# Antibody substitutions against a Prevotellaceae DUF4252 protein

The target is a DUF4252 domain-containing protein from Prevotellaceae, possibly a single domain of it.

Target sequence: MKRITLLIAMMAMCMLSIHAKSYPFDMTHSYEVQIVRVAQQGSKFLKAWGIAGSPDKAIDRAMQDAVAACIFTGVEGNEIAGKIPALVPSKEAYEQHKQFFDTFFKKGEFLQYVKNANTGYPTGENNIKTDKGRKVGIYVVVMYDNLRKRLEDEGIVKKLNSYF

Starting antibody Fv: VH: EVQLVESGGGLVQPGRSLRLSCAASGFTFSYYIMNWVRQAPGKGLEWVSGIQSRNGLTSYADSVQGRFTISRDNGKNSLYLQMNSLRAEDTALYFCAKLPLPGGDDSPSAVWGQGTMVTVSS VL: QSELTQPRSVSGSPGQSVTISCTGSSSNDLSDDFVHWYQQHPGKAPKLLISGASNRASGVPDRFSGSKSGNTASLTISGLQAEDEADYYCQSVDISSANVVFGTGTDVTVL

Computed backbone of the complex, before any changes:
């Protein structure tokens, strides 16, 4: 039952991804993500913004972009913390594994590495009407070390132990 | 009228299972993160589990991880908690809750049921 | 494990002011956007008093106010009344897990 429920949820997320227009999940995209706090246990506590036709889809986009930023661009430092490095800073490594990343985002595997940290629905300055929909801001926790390990297991990121 | 009504509590022996239900009405259930919160007799509030609105991802307190399973049926406006391998320390009043939005919202952003009592005793 | 620490109890006479603190651990911070306060009378479900650290919920008397300074949120009850005798909880989020976290609770006694 749990595995069937998970598969149904992942299939539903893939259907949402299939309906969305293609846009880059790569190092050339400008993700709107900021460091909010220094978290423990290999996690990153961030604020992410998403733009979509509805607030629900904009939330999904914000979660997606937070993961994509951690993978492809990193997150710029500020007075709270230094820069979060990109997990895949090499254009060559990205291009060699482009099909993996397309599947990882489109089939919704990325959702295993990010949580919406808001207790409720975004309002006010965090839910802004745009010409074609909504821009929402949410707090998220990206499970950065788990994400790194997933990429290491796929052979995309060099295993950390191999440096020491 | 916004309402949450829990059911399924009772007296059970350690090691047994129970399934709690929560019926929601008066709001668009599928839009909201839903939570189970428990309160042991004479004790404080303890968050137990939460389930994301659209993507169905779940989270659990360490004390129940691996034993409890939260689920929802958006078509029936219902939230569930499957509790397996129950222990005496799981004895509590269990609330279903819709919690307030970030940044402070107008009342009534929080909605709590009245709770359903689970007693785990030999 | 994340915890929000509150004093176990506070007391005051009718008409006095009491303040309840809610302090996050060094590993977790309170965000102004995530701090909420609840009142709970015996045998009842919690009732939202304050959202977003300082925003009074609809129907809550002006004598309830909330504030935050650093990693400590405060609920102040001015002009204490007999009906304010209850348990009070703060709520926030664990910034490492995104899990909901409640404070340890405070028993307010009206003398």
């Amino acid at each position: 039952m749990k595995r069937i429920t998970l598969l149904i949820a992942m299939m539903a997320m893939c259907m949402l991804s299939i309906h969305a227009k293609s846009y880059p999940f790569d190092m050339t995209h400008s993700y709107e993500v900021q460091i909010v706090r220094v978290a423990q246990q290999g996690s990153k506590f961030l604020k992410a913004w998403g733009i979509a036709g509805s607030p629900d889809k904009a939330i999904d986009r914000a979660m997606q972009d937070a993961v994509a930023a951690c993978i492809f661009t990193g997150v710029e430092g500020n007075e709270i913390a230094g820069k979060i490095p990109a997990l895949v800073p090499s254009k060559e490594a990205y291009e060699q594994h482009k099909q993996f990343f397309d599947t990882f985002f489109k089939k919704g595997e990325f959702l295993q590495y990010v949580k919406n940290a808001n207790t409720g629905y975004p309002t006010g300055e965090n839910n802004i009407k745009t010409d074609k929909g909504r821009k929402v801001g949410i707090y998220v926790v990206v499970m950065y070390d788990n994400l790194r390990k997933r990429l290491e297991d796929e052979g995309i990121v060099k295993k950390l132990n191999s440096y020491f | 009228e916004v309402q949450l009504v829990e059911s399924g509590g009772g007296l059970v022996q350690p090691g047994r299972s129970l399934r709690l239900s929560c019926a929601a009405s008066g709001f668009t259930f599928s839009y909201y993160i839903m939570n189970w919160v428990r309160q042991a007799p004479g004790k404080g509030l303890e968050w137990v589990s939460g389930i994301q609105s659209r993507n169905g991802l779940t989270s659990y307190a360490d004390s129940v991880q691996g034993r409890f399973t939260i689920s929802r049926d958006n078509g029936k406006n219902s939230l569930y908690l499957q509790m397996n391998s129950l222990r005496a320390e799981d004895t509590a009043l269990y609330f279903c809750a819709k919690l307030p939005l970030p940044g402070g919202d107008d009342s009534p952003s929080a909605v709590w049921g009245q709770g359903t009592m689970v007693t785990v005793s030999s | 494990q994340s915890e929000l620490t509150q004093p176990r109890s506070v007391s005051g006479s009718p008409g006095q002011s009491v303040t309840i603190s809610c302090t996050g651990s060094s590993s977790n911070d309170l965000s102004d956007d995530f701090v909420h306060w609840y009142q709970q009378h015996p045998g009842k479900a919690p009732k939202l008093l304050i959202s977003g650290a300082s925003n009074r919920a609809s129907g809550v008397p002006d004598r309830f106010s909330g504030s935050k300074s650093g990693n400590t949120a405060s609920l102040t009850i001015s002009g204490l009344q007999a009906e304010d005798e209850a348990d009070y909880y703060c709520q926030s989020v664990d910034i490492s897990s995104a899990n909901v976290v409640f404070g340890t609770g405070t028993d307010v006694t009206v003398l």

The site spans strands bearing Phe45, Lys115 and Tyr139, loops around Arg37 and Thr119, and helical residues including Asp56 and Leu111. Binder residues carry H: (heavy) or L: (light), target residues have no prefix, and numbering is sequential along each chain. All structures and outcomes here come from computational prediction and assessment of the interface, not from measurement.

## Step 1: L:V93Y

L:Val93 in CDR-L3 only grazes Ala117. How does tyrosine fare here?

Result: It is predicted to be severely damaging, and the starting Fv remains the working design. No reliable binding pose emerges, perhaps because the ring lacks room.

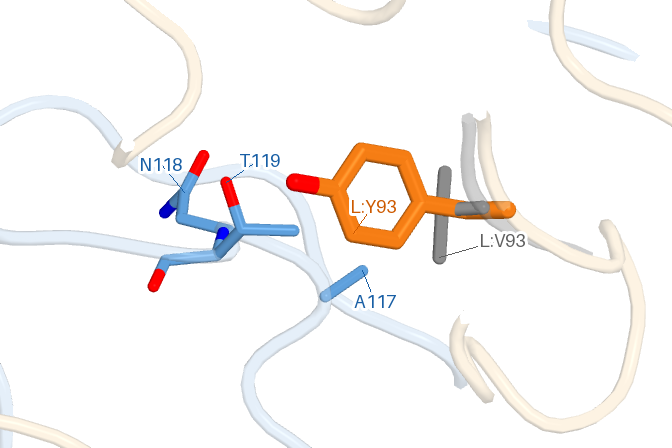
L:V93Y beside Ala117, Asn118 and Thr119, with the old side chain gray, the new one orange and target residues blue. Each close-up shows one of several predicted models, with close polar atoms joined by dashes; the text goes by what most predictions agree on, which may be fewer bonds.

## Step 2: H:Y31R + L:F34L

H:Tyr31 in CDR-H1 brushes Tyr121, while L:Phe34 in CDR-L1 rests against Phe45 and Tyr139. What do arginine and leucine do?

Result: The pair outperforms in silico and joins the working design. The pose shifts, H:Arg31 forms a salt bridge with Asp56 and meets Tyr121, and L:Leu34 keeps both aromatic partners. H:Asn55 also gains a hydrogen bond to the Leu111 backbone. Charge pairing may help, but neither substitution is tested alone.

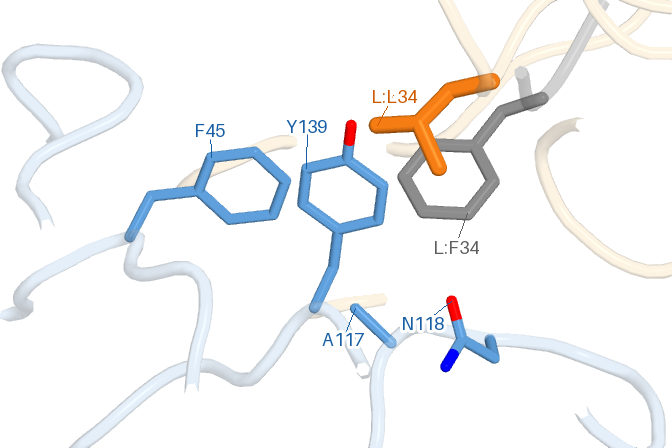
L:F34L with Phe45 and Tyr139.

## Step 3: H:L101D

H:Leu101 in CDR-H3 contacts Asn118, Gly120, Tyr121 and Thr123. What if it becomes aspartate?

Result: The substitution is predicted to be tolerated, but is not kept. Aspartate retains Asn118, and its backbone hydrogen-bonds to Thr119. New packing elsewhere may offset the losses, which include the H:Arg31 salt bridge.

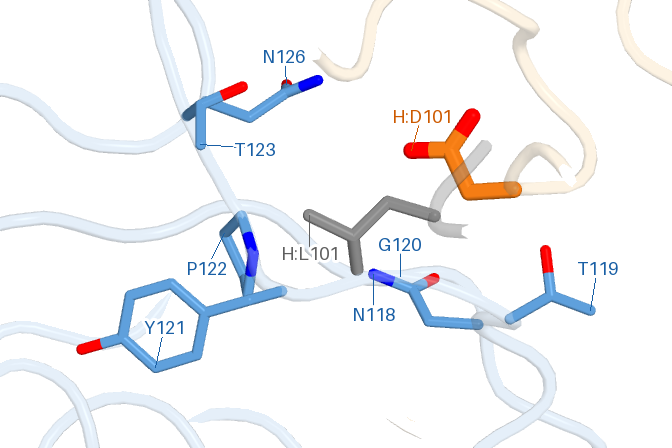
H:L101D beside the target loop from Asn118 to Thr123.

## Step 4: H:Q52T

H:Gln52 in CDR-H2 lies against Lys115 and hydrogen-bonds to the Asn116 backbone. How does threonine compare?

Result: The variant is far less likely to bind, by the model, and is dropped. It cannot be placed with confidence; threonine may be too short to reach that backbone.

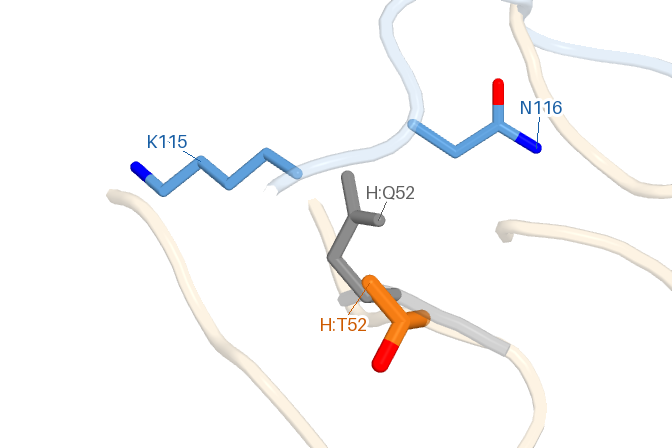
H:Q52T with Lys115 and Asn116.

## Step 5: L:D33M + L:A98S

L:Asp33 in CDR-L1 hydrogen-bonds to Tyr139, and L:Ala98 in CDR-L3 nestles against Lys115, Ala117 and Val141. What follows from methionine and serine?

Result: The pair is expected to reduce affinity sharply and is discarded. The pose is unresolved. Losing a hydrogen bond or placing a hydroxyl among nonpolar groups could each be responsible.

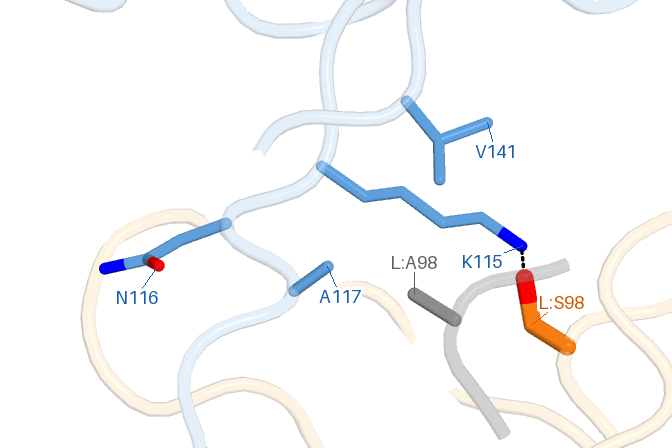
L:A98S with Lys115, Ala117 and Val141.

## Step 6: H:P100S

The backbone of H:Pro100 in CDR-H3 hydrogen-bonds to Thr119. What does serine change?

Result: It is predicted to be strongly advantageous and is carried forward. H:Ser100 bonds to Thr119 backbone to backbone, and L:His36 and L:Gln91 gain hydrogen bonds to the same residue, though some heavy-chain packing is lost. Removing the rigid ring may let the loop settle differently.

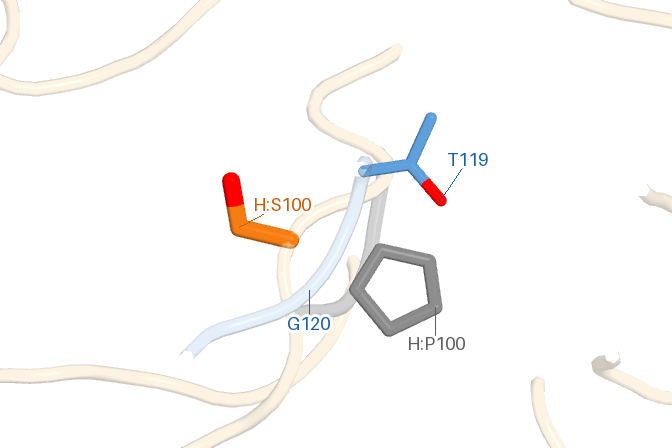
H:P100S with Thr119 and Gly120.

## Step 7: L:V93L

L:Val93 now sits against Ala117. How does leucine fare?

Result: It underperforms in silico, so valine stays. Leucine still meets Ala117, but hydrogen bonds from H:Ser100 to Thr119 and L:Asp33 to Asn126 disappear. As with tyrosine, extra bulk may displace neighbors.

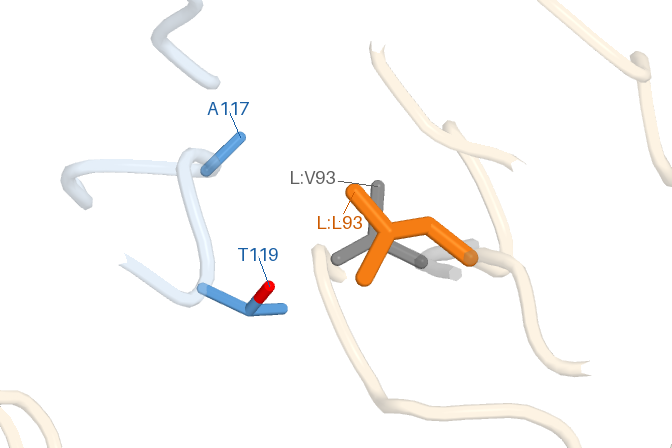
L:V93L with Ala117 and Thr119.

## Step 8: L:S97W

L:Ser97 in CDR-L3 hydrogen-bonds through its backbone to Lys115. What happens with tryptophan?

Result: The variant is less likely to bind, by the model, and is set aside. The bond persists and the ring adds contact with Gln41, so the contacts do not explain the decline.

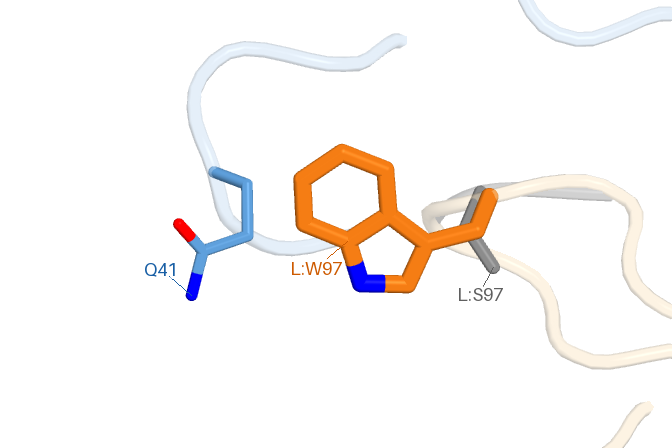
L:S97W with Gln41.

## Step 9: L:I95W + L:S97Q

L:Ile95 in CDR-L3 touches Arg37, Ala39 and Phe45, while L:Ser97 bonds to Lys115. What do tryptophan and glutamine bring?

Result: Together they are predicted to be very damaging and are rejected. Both positions keep their partners, but L:Ser96 between them loses its hydrogen bond to the Gln40 backbone. Larger side chains may distort this loop.

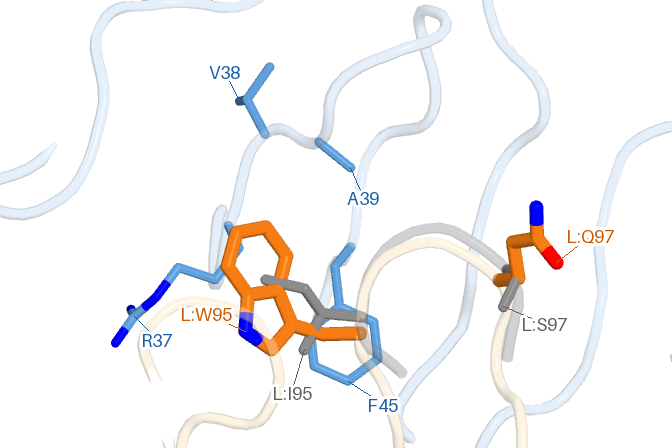
L:I95W + L:S97Q with Arg37, Ala39 and Phe45.

## Step 10: H:N55L + L:N55K

H:Asn55 in CDR-H2 hydrogen-bonds to the backbones of Leu111 and Val114; L:Asn55 in CDR-L2 skims Thr123. How do leucine and lysine compare?

Result: The pair is expected to reduce affinity and is not adopted. The pose moves, H:Leu55 touches Leu111 without those bonds, and L:Lys55 finds no stable partner. Losing the heavy-chain amide is a plausible but unisolated cause.

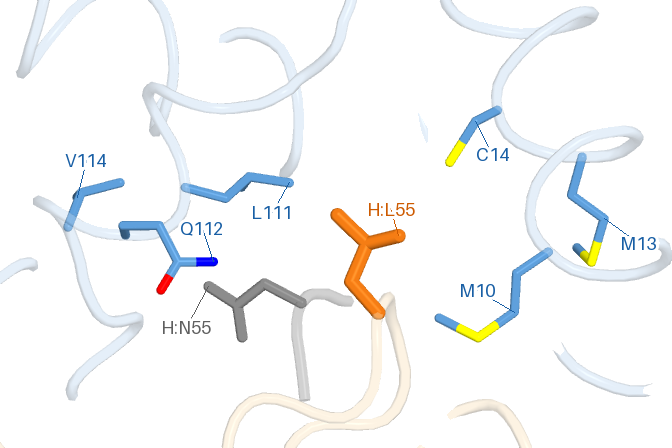
H:N55L with Leu111, Gln112 and Val114.

## Step 11: L:D33T

L:Asp33 now hydrogen-bonds to Asn126 and leans on Tyr139. What does threonine do?

Result: It underperforms badly in silico, and aspartate stays. Threonine contacts Phe45 instead, while CDR-L3 loses contacts with Ala39 and Ser43. The carboxylate may help position the light chain, consistent with step 5.

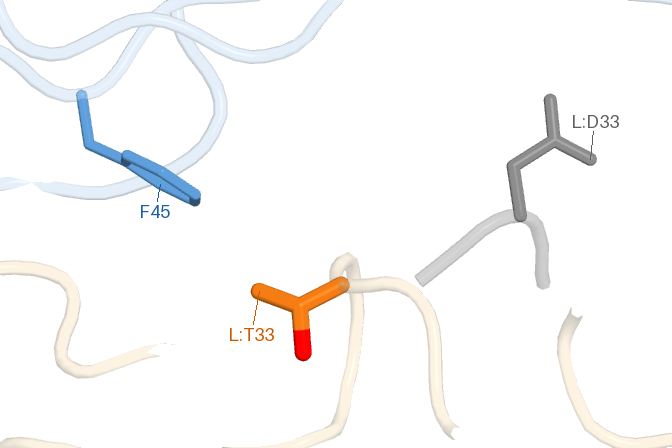
L:D33T with Phe45.

## Step 12: L:S31V

L:Ser31 in CDR-L1 touches and hydrogen-bonds to Tyr139. What if it becomes valine?

Result: Valine is expected to enhance affinity and enters the working design. It packs against Arg37, Phe45 and Tyr139. This broader nonpolar contact probably outweighs the lost hydrogen bonds, including those from H:Ser100 and L:Gln91 to Thr119.

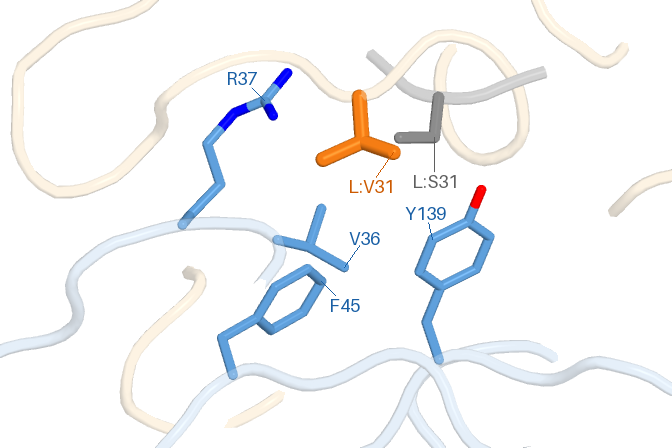
L:S31V with Arg37, Phe45 and Tyr139.

## Step 13: H:P102V

H:Pro102 in CDR-H3 makes glancing contact with Thr119, Tyr121 and Thr123. How does valine compare?

Result: It performs about equally in silico, and proline stays. Valine only brushes Ile59 and Tyr121, suggesting a peripheral role. New hydrogen bonds from H:Leu99 and L:His36 to Gly120 bring no net gain.

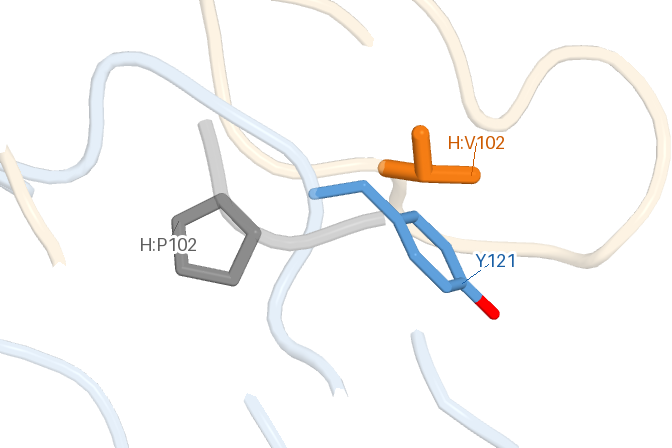
H:P102V with Tyr121.

## Step 14: H:R31I + H:G103R

H:Arg31 pairs with Asp56 and hydrogen-bonds to Tyr121; H:Gly103 in CDR-H3 grazes Tyr121 and Pro122. What follows from isoleucine and arginine?

Result: The pair is predicted to be tolerated, leaving the working design unchanged. H:Ile31 rests against Asp56 and Tyr121, and H:Arg103 makes no lasting contact. The salt bridge therefore appears dispensable, as in step 3.

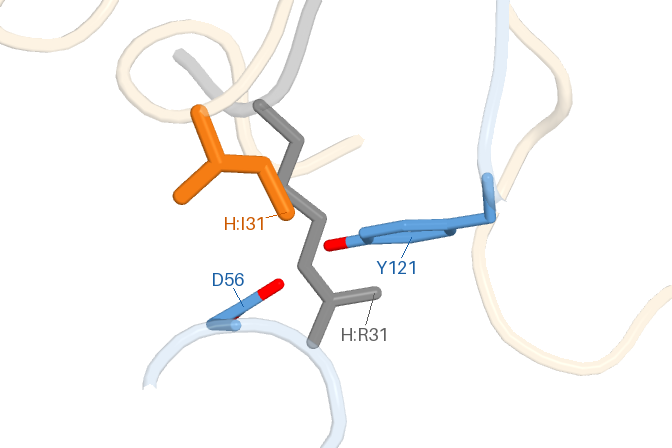
H:R31I with Asp56 and Tyr121.

## Step 15: H:I33V + L:V31T

H:Ile33 in CDR-H1 contacts Asn116 and Thr119, and L:Val31 contacts Arg37, Phe45 and Tyr139. What do valine and threonine change?

Result: The pair is predicted to be damaging and is dropped. H:Val33 scarcely reaches Thr119, L:Thr31 keeps only Tyr139, and H:Arg54 loses packing against Asp60 and Leu111. Either the shorter side chain or the added polarity could be responsible.

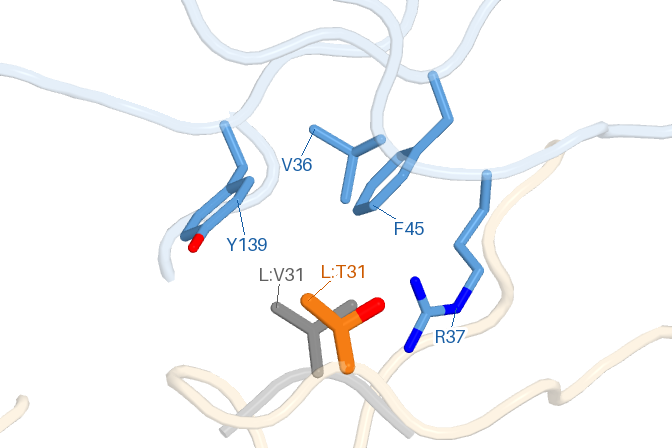
L:V31T with Arg37, Phe45 and Tyr139.

## Step 16: L:V31I

L:Val31 lies against Arg37, Phe45 and Tyr139. How does isoleucine fare?

Result: The variant is about as likely to bind, by the model, and valine stays. Isoleucine keeps the same partners, H:Ser100 regains its Thr119 bond, and L:Leu34 loses Phe45. Either branched hydrocarbon seems to suit this patch.

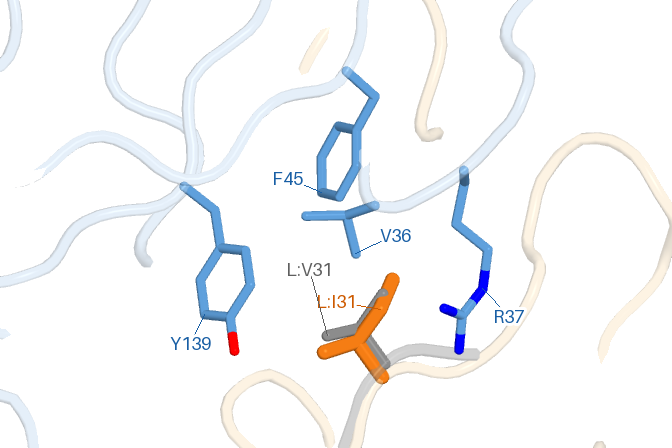
L:V31I with Arg37, Phe45 and Tyr139.

## The best design and what the target wants

The best design carries H:Y31R + H:P100S + L:S31V + L:F34L. It far outperforms the start in silico, with a confidently predicted interface.

Final sequence: VH: EVQLVESGGGLVQPGRSLRLSCAASGFTFSRYIMNWVRQAPGKGLEWVSGIQSRNGLTSYADSVQGRFTISRDNGKNSLYLQMNSLRAEDTALYFCAKLSLPGGDDSPSAVWGQGTMVTVSS VL: QSELTQPRSVSGSPGQSVTISCTGSSSNDLVDDLVHWYQQHPGKAPKLLISGASNRASGVPDRFSGSKSGNTASLTISGLQAEDEADYYCQSVDISSANVVFGTGTDVTVL

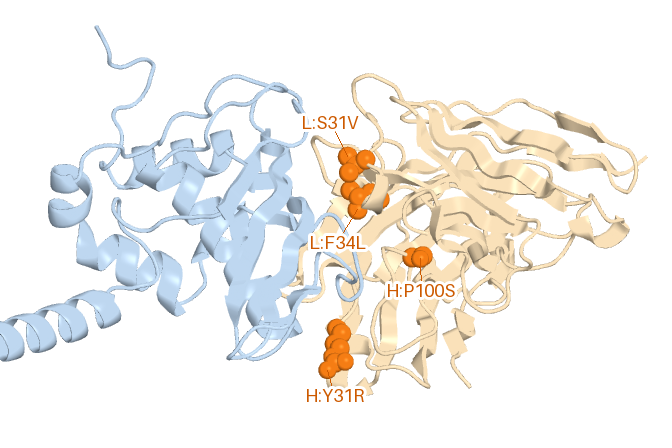
The final complex, target pale blue and binder pale orange, with side chains that differ from the start as orange spheres.

Over Arg37, Phe45 and Tyr139, the predictions favor aliphatic side chains: valine or isoleucine at L:31, alongside L:Leu34 and L:Ile95. Beside this patch, they favor L:Asp33 hydrogen-bonding to Asn126 and Tyr139. L:Asp29 adds a salt bridge to Arg37, though it is never varied.

On the heavy chain, they favor amides that reach the target backbone, namely H:Gln52 and, less certainly, H:Asn55. Near Thr119, they prefer serine to proline at H:100. Positions H:31, H:101, H:102 and H:103 appear more permissive.

The predictions argue against enlarging L:Val93 or L:Ser97, shortening H:Gln52 or replacing L:Asp33. Paired substitutions also cast doubt on added bulk at L:95 and threonine at L:31.